Client: The target is the single-stranded DNA-binding protein from Bacteroidales, and the binder is a 79-residue minibinder.
Target sequence: MLSCEIIGFLGSDAKKTEKGCSFNVSHKYREKGTDKTLWVSCFLNYETKIMDFLKTGTPVYVNGDITISTYSRETGEVVPTVTMSVRKIELLPNKNKE
Starting binder sequence: GRVEVSPANPYAVEAIVYDDNGRVISVGIMDPDVSDGAVELMVRRMAENLREEYRVELSDADIRRMMDGMRELARRLRQ

Co-folded model of the target and the binder:
């Protein structure tokens, strides 16, 4: 088991699922002068009051087990996909210092 | 256990925790634009999870070193 801790911001509002919700946390990085975004797909499979607050731009802490896979774009580019089965989630203080 | 803190890239701070056999047992990745309070939260949660899942106790010194290192790296990455 690989436990992963991620602190970041939601890229969009969380979507309701059968057991809870799903949401994406974005991670920006730069590769050869180009800004890129890695999306971590989080699945929260239990109900919690935090779900009501999971809106775009919300800073969160998530902990859970990750699965790493890939898919190929039509161009042939291999893109990594990181998925987390969320064990713990917490809202962080909303003090943005942009 | 041993802890390493480093920039993962220009936009992220990474903390890696190893067991006594040199195996990776925890990885934390943090967006540097979060507040310093969020660093404390991440480190404390990582310490709790290590104790619960791996029976690994981080010393107070290790915890402090992690917090200070992550805060400093996050500030550097923010510009």
């Amino acid at each position: 088991m690989l436990s992963c801790e991620i602190i970041g911001f939601l890229g969009s509002d969380a979507k309701k699922t059968e057991k809870g919700c799903s949401f994406n946390v974005s991670h920006k990085y730069r590769e050869k002068g180009t800004d890129k975004t890695l999306w971590v797909s989080c699945f929260l499979n239990y109900e919690t009051k935090i779900m009501d607050f999971l809106k775009t731009g919300t800073p969160v802490y998530v902990n859970g087990d990750i699965t790493i896979s890939t898919y190929s774009r039509e161009t042939g580019e291999v893109v990594p996909t990181v998925t987390m089965s969320v064990r713990k989630i917490e809202l962080l203080p909303n003090k943005n210092k942009e | 256990g041993r802890v390493e803190v480093s920039p993962a890239n220009p936009y992220a701070v990474e903390a890696i925790v190893y067991d006594d056999n040199g195996r990776v047992i925890s990885v934390g990745i943090m967006d540097p634009d979060v507040s310093d309070g969020a660093v404390e939260l991440m480190v404390r949660r990582m310490a709790e999870n290590l104790r619960e899942e791996y029976r690994v106790e981080l010393s107070d010194a290790d915890i402090r070193r992690m917090m200070d290192g992550m805060r400093e790296l996050a500030r550097r990455l923010r510009q």
Both the structures and the effects discussed here are computed, with each predicted complex judged at its binding interface; nothing is measured.

Client: The first mutant is N49Q/E53Q, two substitutions on the binder's helix 1. How does it compare with the starting design?

Consultant: Predicted binding is weaker, so the starting design remains the running best. Neither sequence gives a pose clear enough to trust, so no contact can be assigned to N49 or E53, before or after. N49Q only lengthens an amide side chain, while E53Q removes a negative charge. Which of them matters, and why, the structures cannot say.

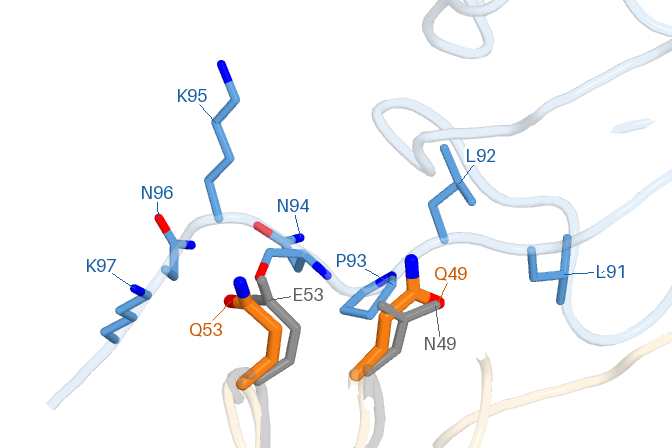
Close-up of N49Q/E53Q, with the old side chains in gray, the new ones in orange and target residues L91 to K97 in blue. The close-ups each come from a single predicted structure, whose polar contacts are dashed; the text goes by what most predictions agree on, which may be fewer bonds.

Client: Next is A12S/V27F/S35Y: strand 2, strand 3 and a loop of the binder. What does this mutant do?

Consultant: The modelled interface improves, and this mutant becomes the running best. It also has a defined pose, which the start lacks. Binder S12 hydrogen-bonds to the target's H27, Y35 lies against the target's L92 and P93, and F27 pairs backbone to backbone with the target's S3 and E5. An aromatic ring plausibly suits the nonpolar L92 and P93 better than a small serine does. The three substitutions arrive together, so none can claim the gain alone.

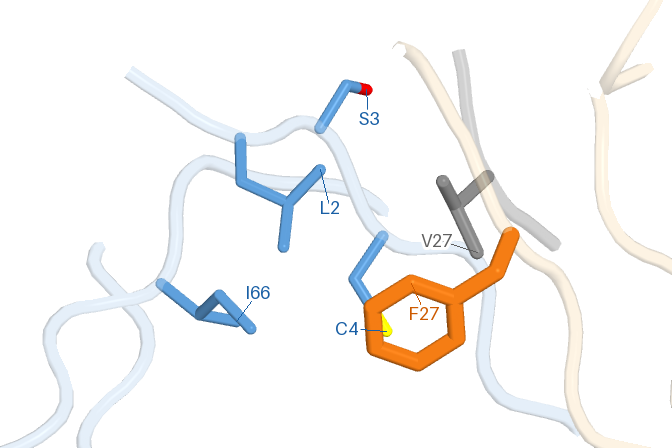
Close-up of V27F, with target residues L2, S3, C4 and I66.

Client: On that background, what about I25R/E53K, in strand 3 and helix 1?

Consultant: Predicted binding is much weaker, and the running best stays. There, I25 makes only slight contact with the target's L2 and S3, while E53 forms a salt bridge with the target's R87. The mutant has no reliable pose. K53 would put a positive charge where R87 is already positive, so repulsion is a likely contributor, though I25R may share the blame.

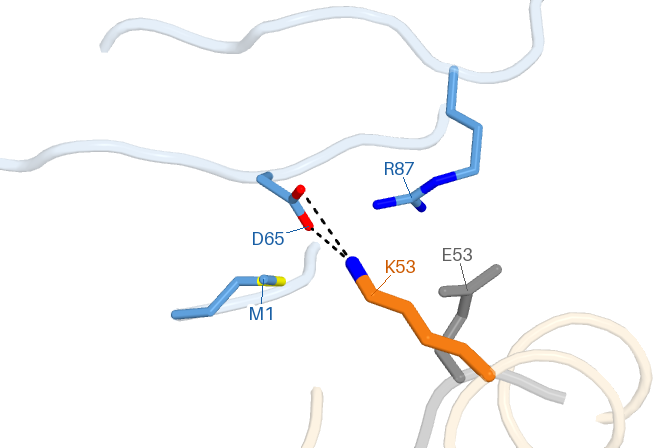
Close-up of E53K, with target residues M1, D65 and R87.

Client: And S26M/M46D, again pairing strand 3 with helix 1?

Consultant: The modelled interface deteriorates sharply, so this one is not carried forward. In the running best, S26 has slight contact with the target's L2 and S3, and M46 lies against the target's E5. The mutant loses the defined pose. Aspartate at 46 would bring a negative charge towards E5, also negative, which probably hurts. S26M is untested on its own.

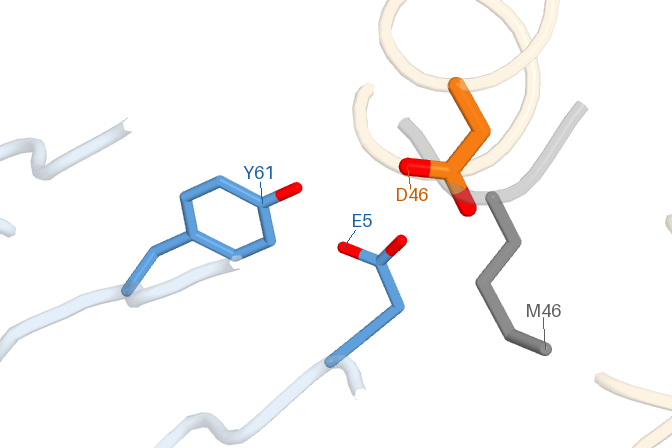
Close-up of M46D, with target residues E5 and Y61.

Client: F27Y/D31Q changes two positions in binder strand 3. How does that fare?

Consultant: Predicted binding is strongly reduced, and the running best is unchanged. F27 pairs through its backbone with the target's S3 and E5; D31 pairs the same way with the target's I7 and also rests against F9. Tyrosine and glutamine have backbones too, so the loss of a confident pose must have another cause. The contacts do not reveal it, or which substitution is responsible.

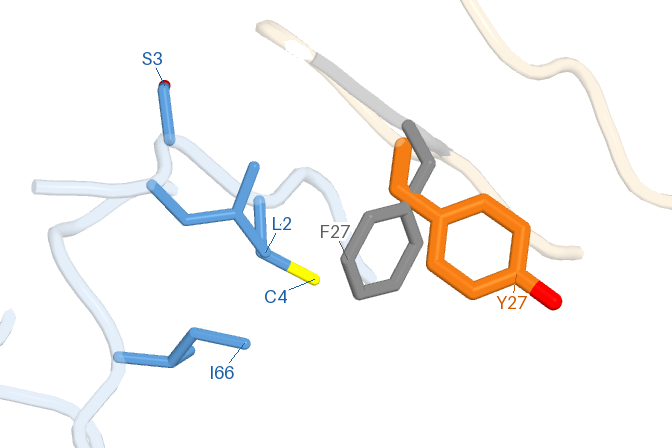
Close-up of F27Y, with target residues L2, S3, C4 and I66.

Client: What does N9R/A38G do, with one change in strand 1 and one in helix 1?

Consultant: It makes the modelled interface far worse, and the running best holds. N9 is well used there: it hydrogen-bonds to the target's H27 and to the backbone of K28, and lies against Y29. A38 only grazes the target's I7. In the mutant no contact can be read with confidence. Arginine is much larger than asparagine and brings a positive charge close to K28, a likely poor fit, but A38G is not separated from it.

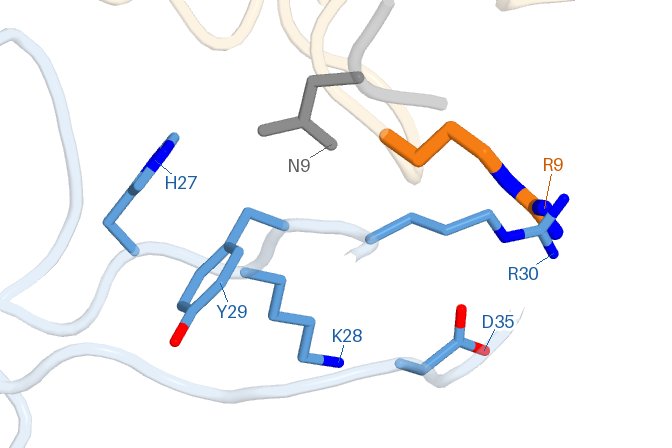
Close-up of N9R, with target residues H27, K28, Y29, R30 and D35.

Client: M46K/E53I returns to two helix 1 positions. What is the result?

Consultant: Predicted binding is much weaker, so the mutant is set aside. M46 packs against the target's E5, and E53 pairs with the target's R87 in the running best; neither contact can be confirmed in the mutant. Lysine could in principle attract E5, yet that does not rescue the design. Isoleucine has no charge to offer R87, which may be part of the loss.

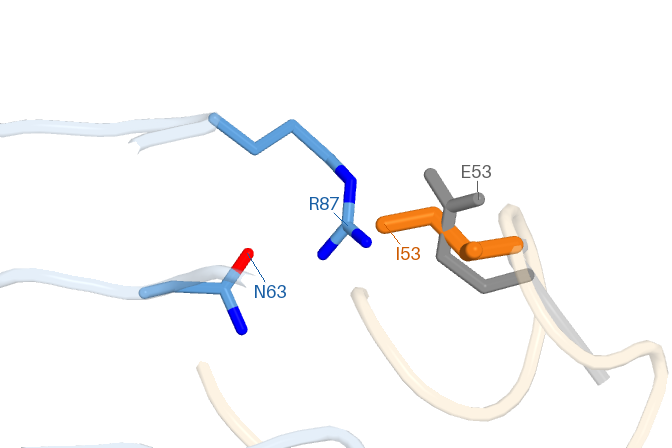
Close-up of E53I, with target residues N63 and R87.

Client: D31E/Y54H keeps the charge in strand 3 and changes a ring in helix 1. What follows?

Consultant: The modelled interface deteriorates severely, leaving the running best in place. D31 has its backbone pairing with the target's I7 and its contact with F9, whereas Y54 has only light contact with the target's M1 and S3. Since E31 is still negative, charge alone does not account for the lost pose. The extra length of glutamate might matter, but Y54H changes at the same time.

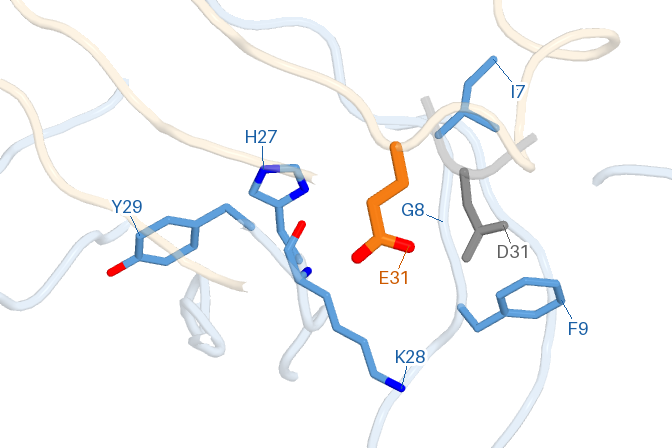
Close-up of D31E, with target residues I7, G8, F9, H27, K28 and Y29.

Client: How about N9L/L41F, in strand 1 and helix 1?

Consultant: Predicted binding is reduced, though less drastically than with N9R/A38G, and the running best stays. N9 has its hydrogen bonds to the target's H27 and K28 and its contact with Y29, while L41 packs on the target's Y61 and L92. The mutant's pose is uncertain. Leucine's side chain cannot hydrogen-bond, a plausible cost at position 9; the effect of the bulkier F41 remains unresolved.

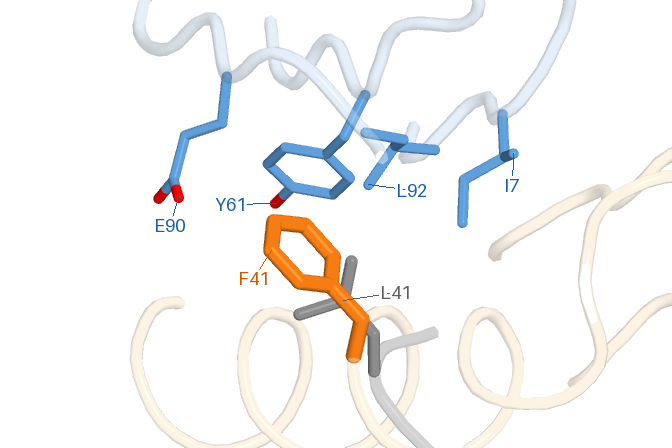
Close-up of L41F, with target residues I7, Y61, E90 and L92.

Client: D33W/M42N alters a loop and the middle of the helix 1 face. Does that change the picture?

Consultant: Predicted binding is far weaker, and nothing is carried forward. D33 makes only faint contact with the target's F9 and K95, but M42 packs against the target's E5, I6 and I7. Polar asparagine is probably a poor replacement beside two isoleucines. D33W is also present as the confident pose disappears, so the loss cannot be pinned on M42N alone.

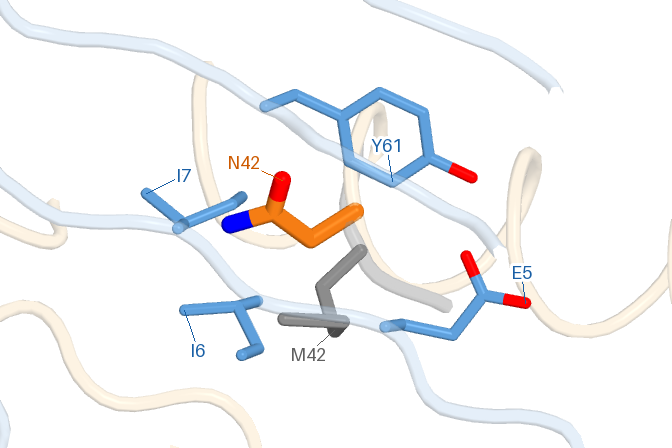
Close-up of M42N, with target residues E5, I6, I7 and Y61.

Client: Y35K/R45E swaps a loop aromatic for a lysine and reverses a charge on helix 1. What happens?

Consultant: The modelled interface becomes much worse, so the running best is retained. Y35 covers the target's L92 and P93; R45 packs on Y61 and forms a salt bridge with the target's E90. Glutamate at 45 would face E90 with the same charge, and repulsion is the likeliest reason for trouble. Y35K also gives up an aromatic contact, and the two effects are not separated.

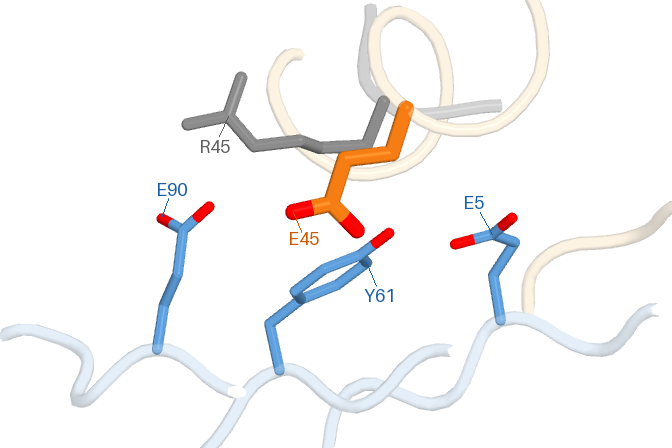
Close-up of R45E, with target residues E5, Y61 and E90.

Client: Y54N is a single substitution, in helix 1. What does it do?

Consultant: The modelled interface improves, and Y54N joins the running best. Here the credit belongs to one substitution. Y54 has only slight contact with the target's M1 and S3, and N54 has no lasting contact at all. Elsewhere, the binder's Y11 gains packing on the target's R30. Perhaps the large ring is simply not needed at 54, but the contacts do not prove that.

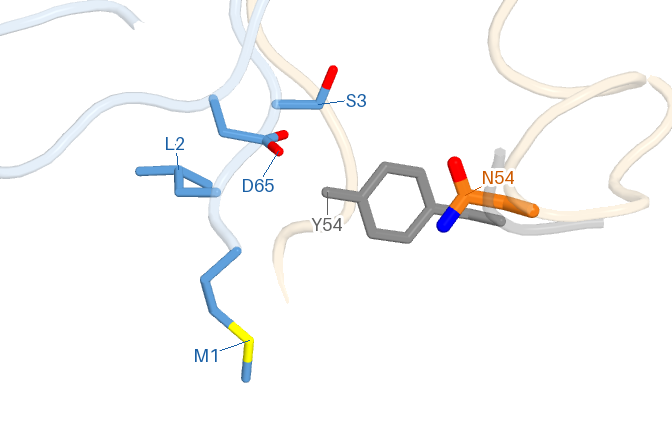
Close-up of Y54N, with target residues M1, L2, S3 and D65.

Client: On the updated running best, what about Y11L/M46Q, in a loop and in helix 1?

Consultant: Predicted binding is much weaker, and the running best does not move. Y11 packs on the target's K28, Y29, R30 and D35 and hydrogen-bonds to R30 and D35; M46 lies against E5. Once again the pose is no longer dependable. Leucine keeps some nonpolar bulk but loses the aromatic ring and the hydroxyl, a likely handicap at 11. M46Q may add to it.

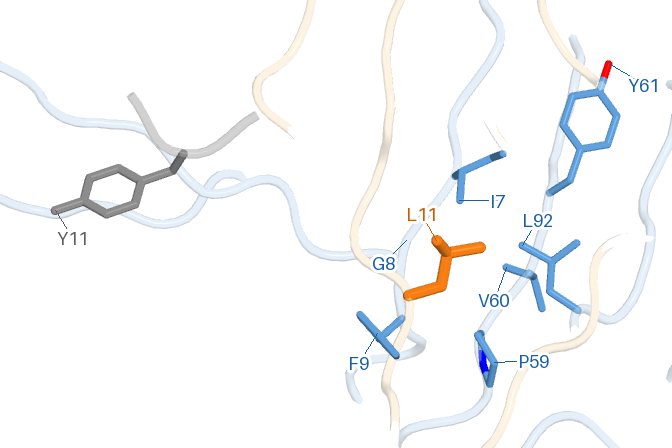
Close-up of Y11L, with target residues I7, G8, F9, P59, V60, Y61 and L92.

Client: E14Q/P32V touches strand 2 and a loop. What is the outcome?

Consultant: Predicted binding is improved, and the mutant becomes the running best. E14 only brushes the target's H27 and P32 has no steady contact; Q14 and V32 have none either. The changes appear elsewhere: I25 gains backbone pairing with the target's S3, and D33 gains a salt bridge with K95, while F27 loses packing on C4 and A38 on I7. How the two substitutions cause this is unclear.

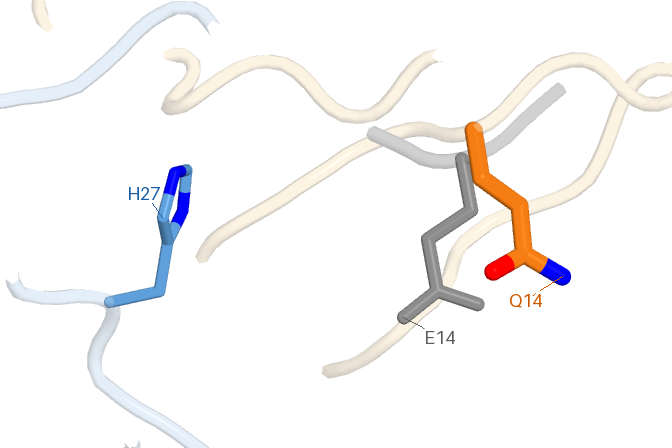
Close-up of E14Q, with target residue H27.

Client: L50A/R55G trims helix 1 and the loop after it. Any effect?

Consultant: Predicted binding is essentially unchanged, so the running best stays as it is. L50 and R55 have no steady target contact, and neither do A50 and G55. That fits the flat result.

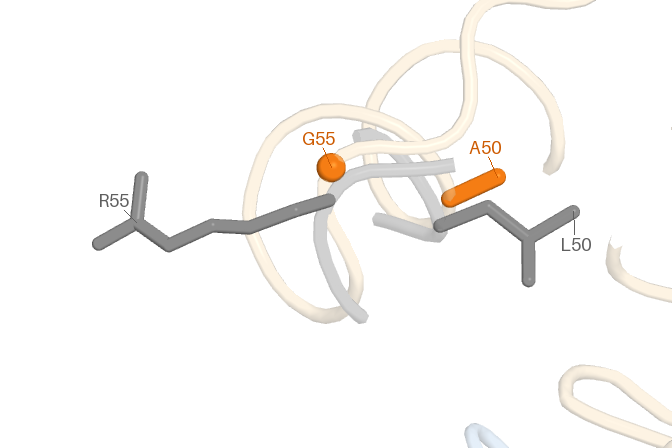
Close-up of R55G/L50A, where no target residue is close enough to be drawn.

Client: And P7E/L50A, which puts a glutamate in strand 1 and brings back the helix 1 alanine?

Consultant: Predicted binding is stronger, and this mutant becomes the running best. Neither position has steady target contact before or after, and S12 even loses its hydrogen bond to the target's H27. The contacts therefore do not explain the gain. L50A is neutral alongside R55G, which hints at P7E, but P7E is never tested alone.

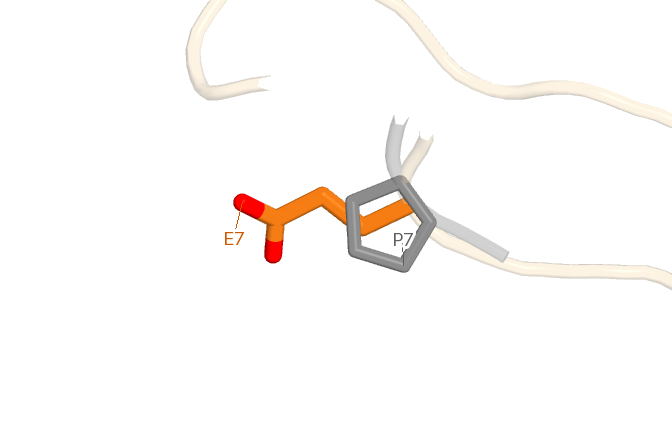
Close-up of P7E, where no target residue is close enough to be drawn.

Client: Which design is best overall, then?

Consultant: The P7E/L50A mutant, which also carries A12S, V27F, S35Y, Y54N, E14Q and P32V. Its modelled interface is far better than the start's.
Final binder sequence: GRVEVSEANPYSVQAIVYDDNGRVISFGIMDVDVYDGAVELMVRRMAENAREENRVELSDADIRRMMDGMRELARRLRQ

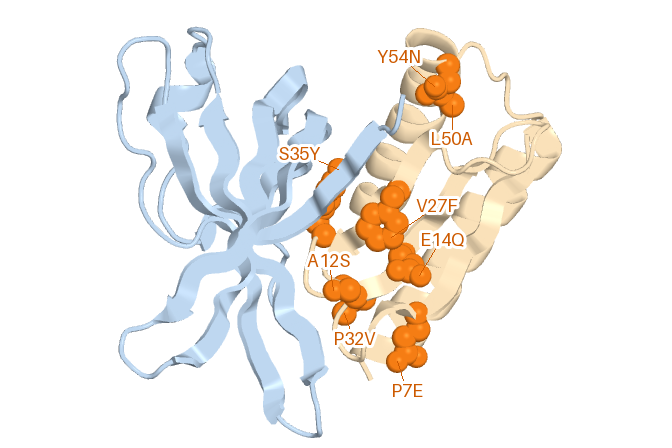
The whole final complex, with the target in pale blue, the binder in pale orange and the side chains that differ from the start as orange spheres.

Client: What does this target want from a binder?

Consultant: The predictions favor a strand that pairs with the target's S3, E5 and I7, as binder residues 25, 27, 29 and 31 do through their backbones. Changes at 25, 27 and 31 all coincide with losses, except V27F, which arrives in a winning trio.

Beside it, position 9 favors a small, polar asparagine near K28 and Y29, and position 11 a tyrosine that reaches K28, Y29, R30 and D35. On helix 1, nonpolar side chains suit 41, 42 and 46, against Y61 and the E5 to I7 stretch; aspartate, lysine and glutamine all accompany losses at 46.

Charges should oppose the target's: arginine at 45 for E90, glutamate at 53 for R87, and aspartate at 33 for K95. An aromatic at 35 suits L92 and P93. Avoid like charges at these sites and polar swaps on the nonpolar helix face. Most of these losses come from paired substitutions, so each position's share remains uncertain. Y54N is the one gain tied to a single change, and positions without target contact, such as 7, can still matter for reasons the contacts do not show.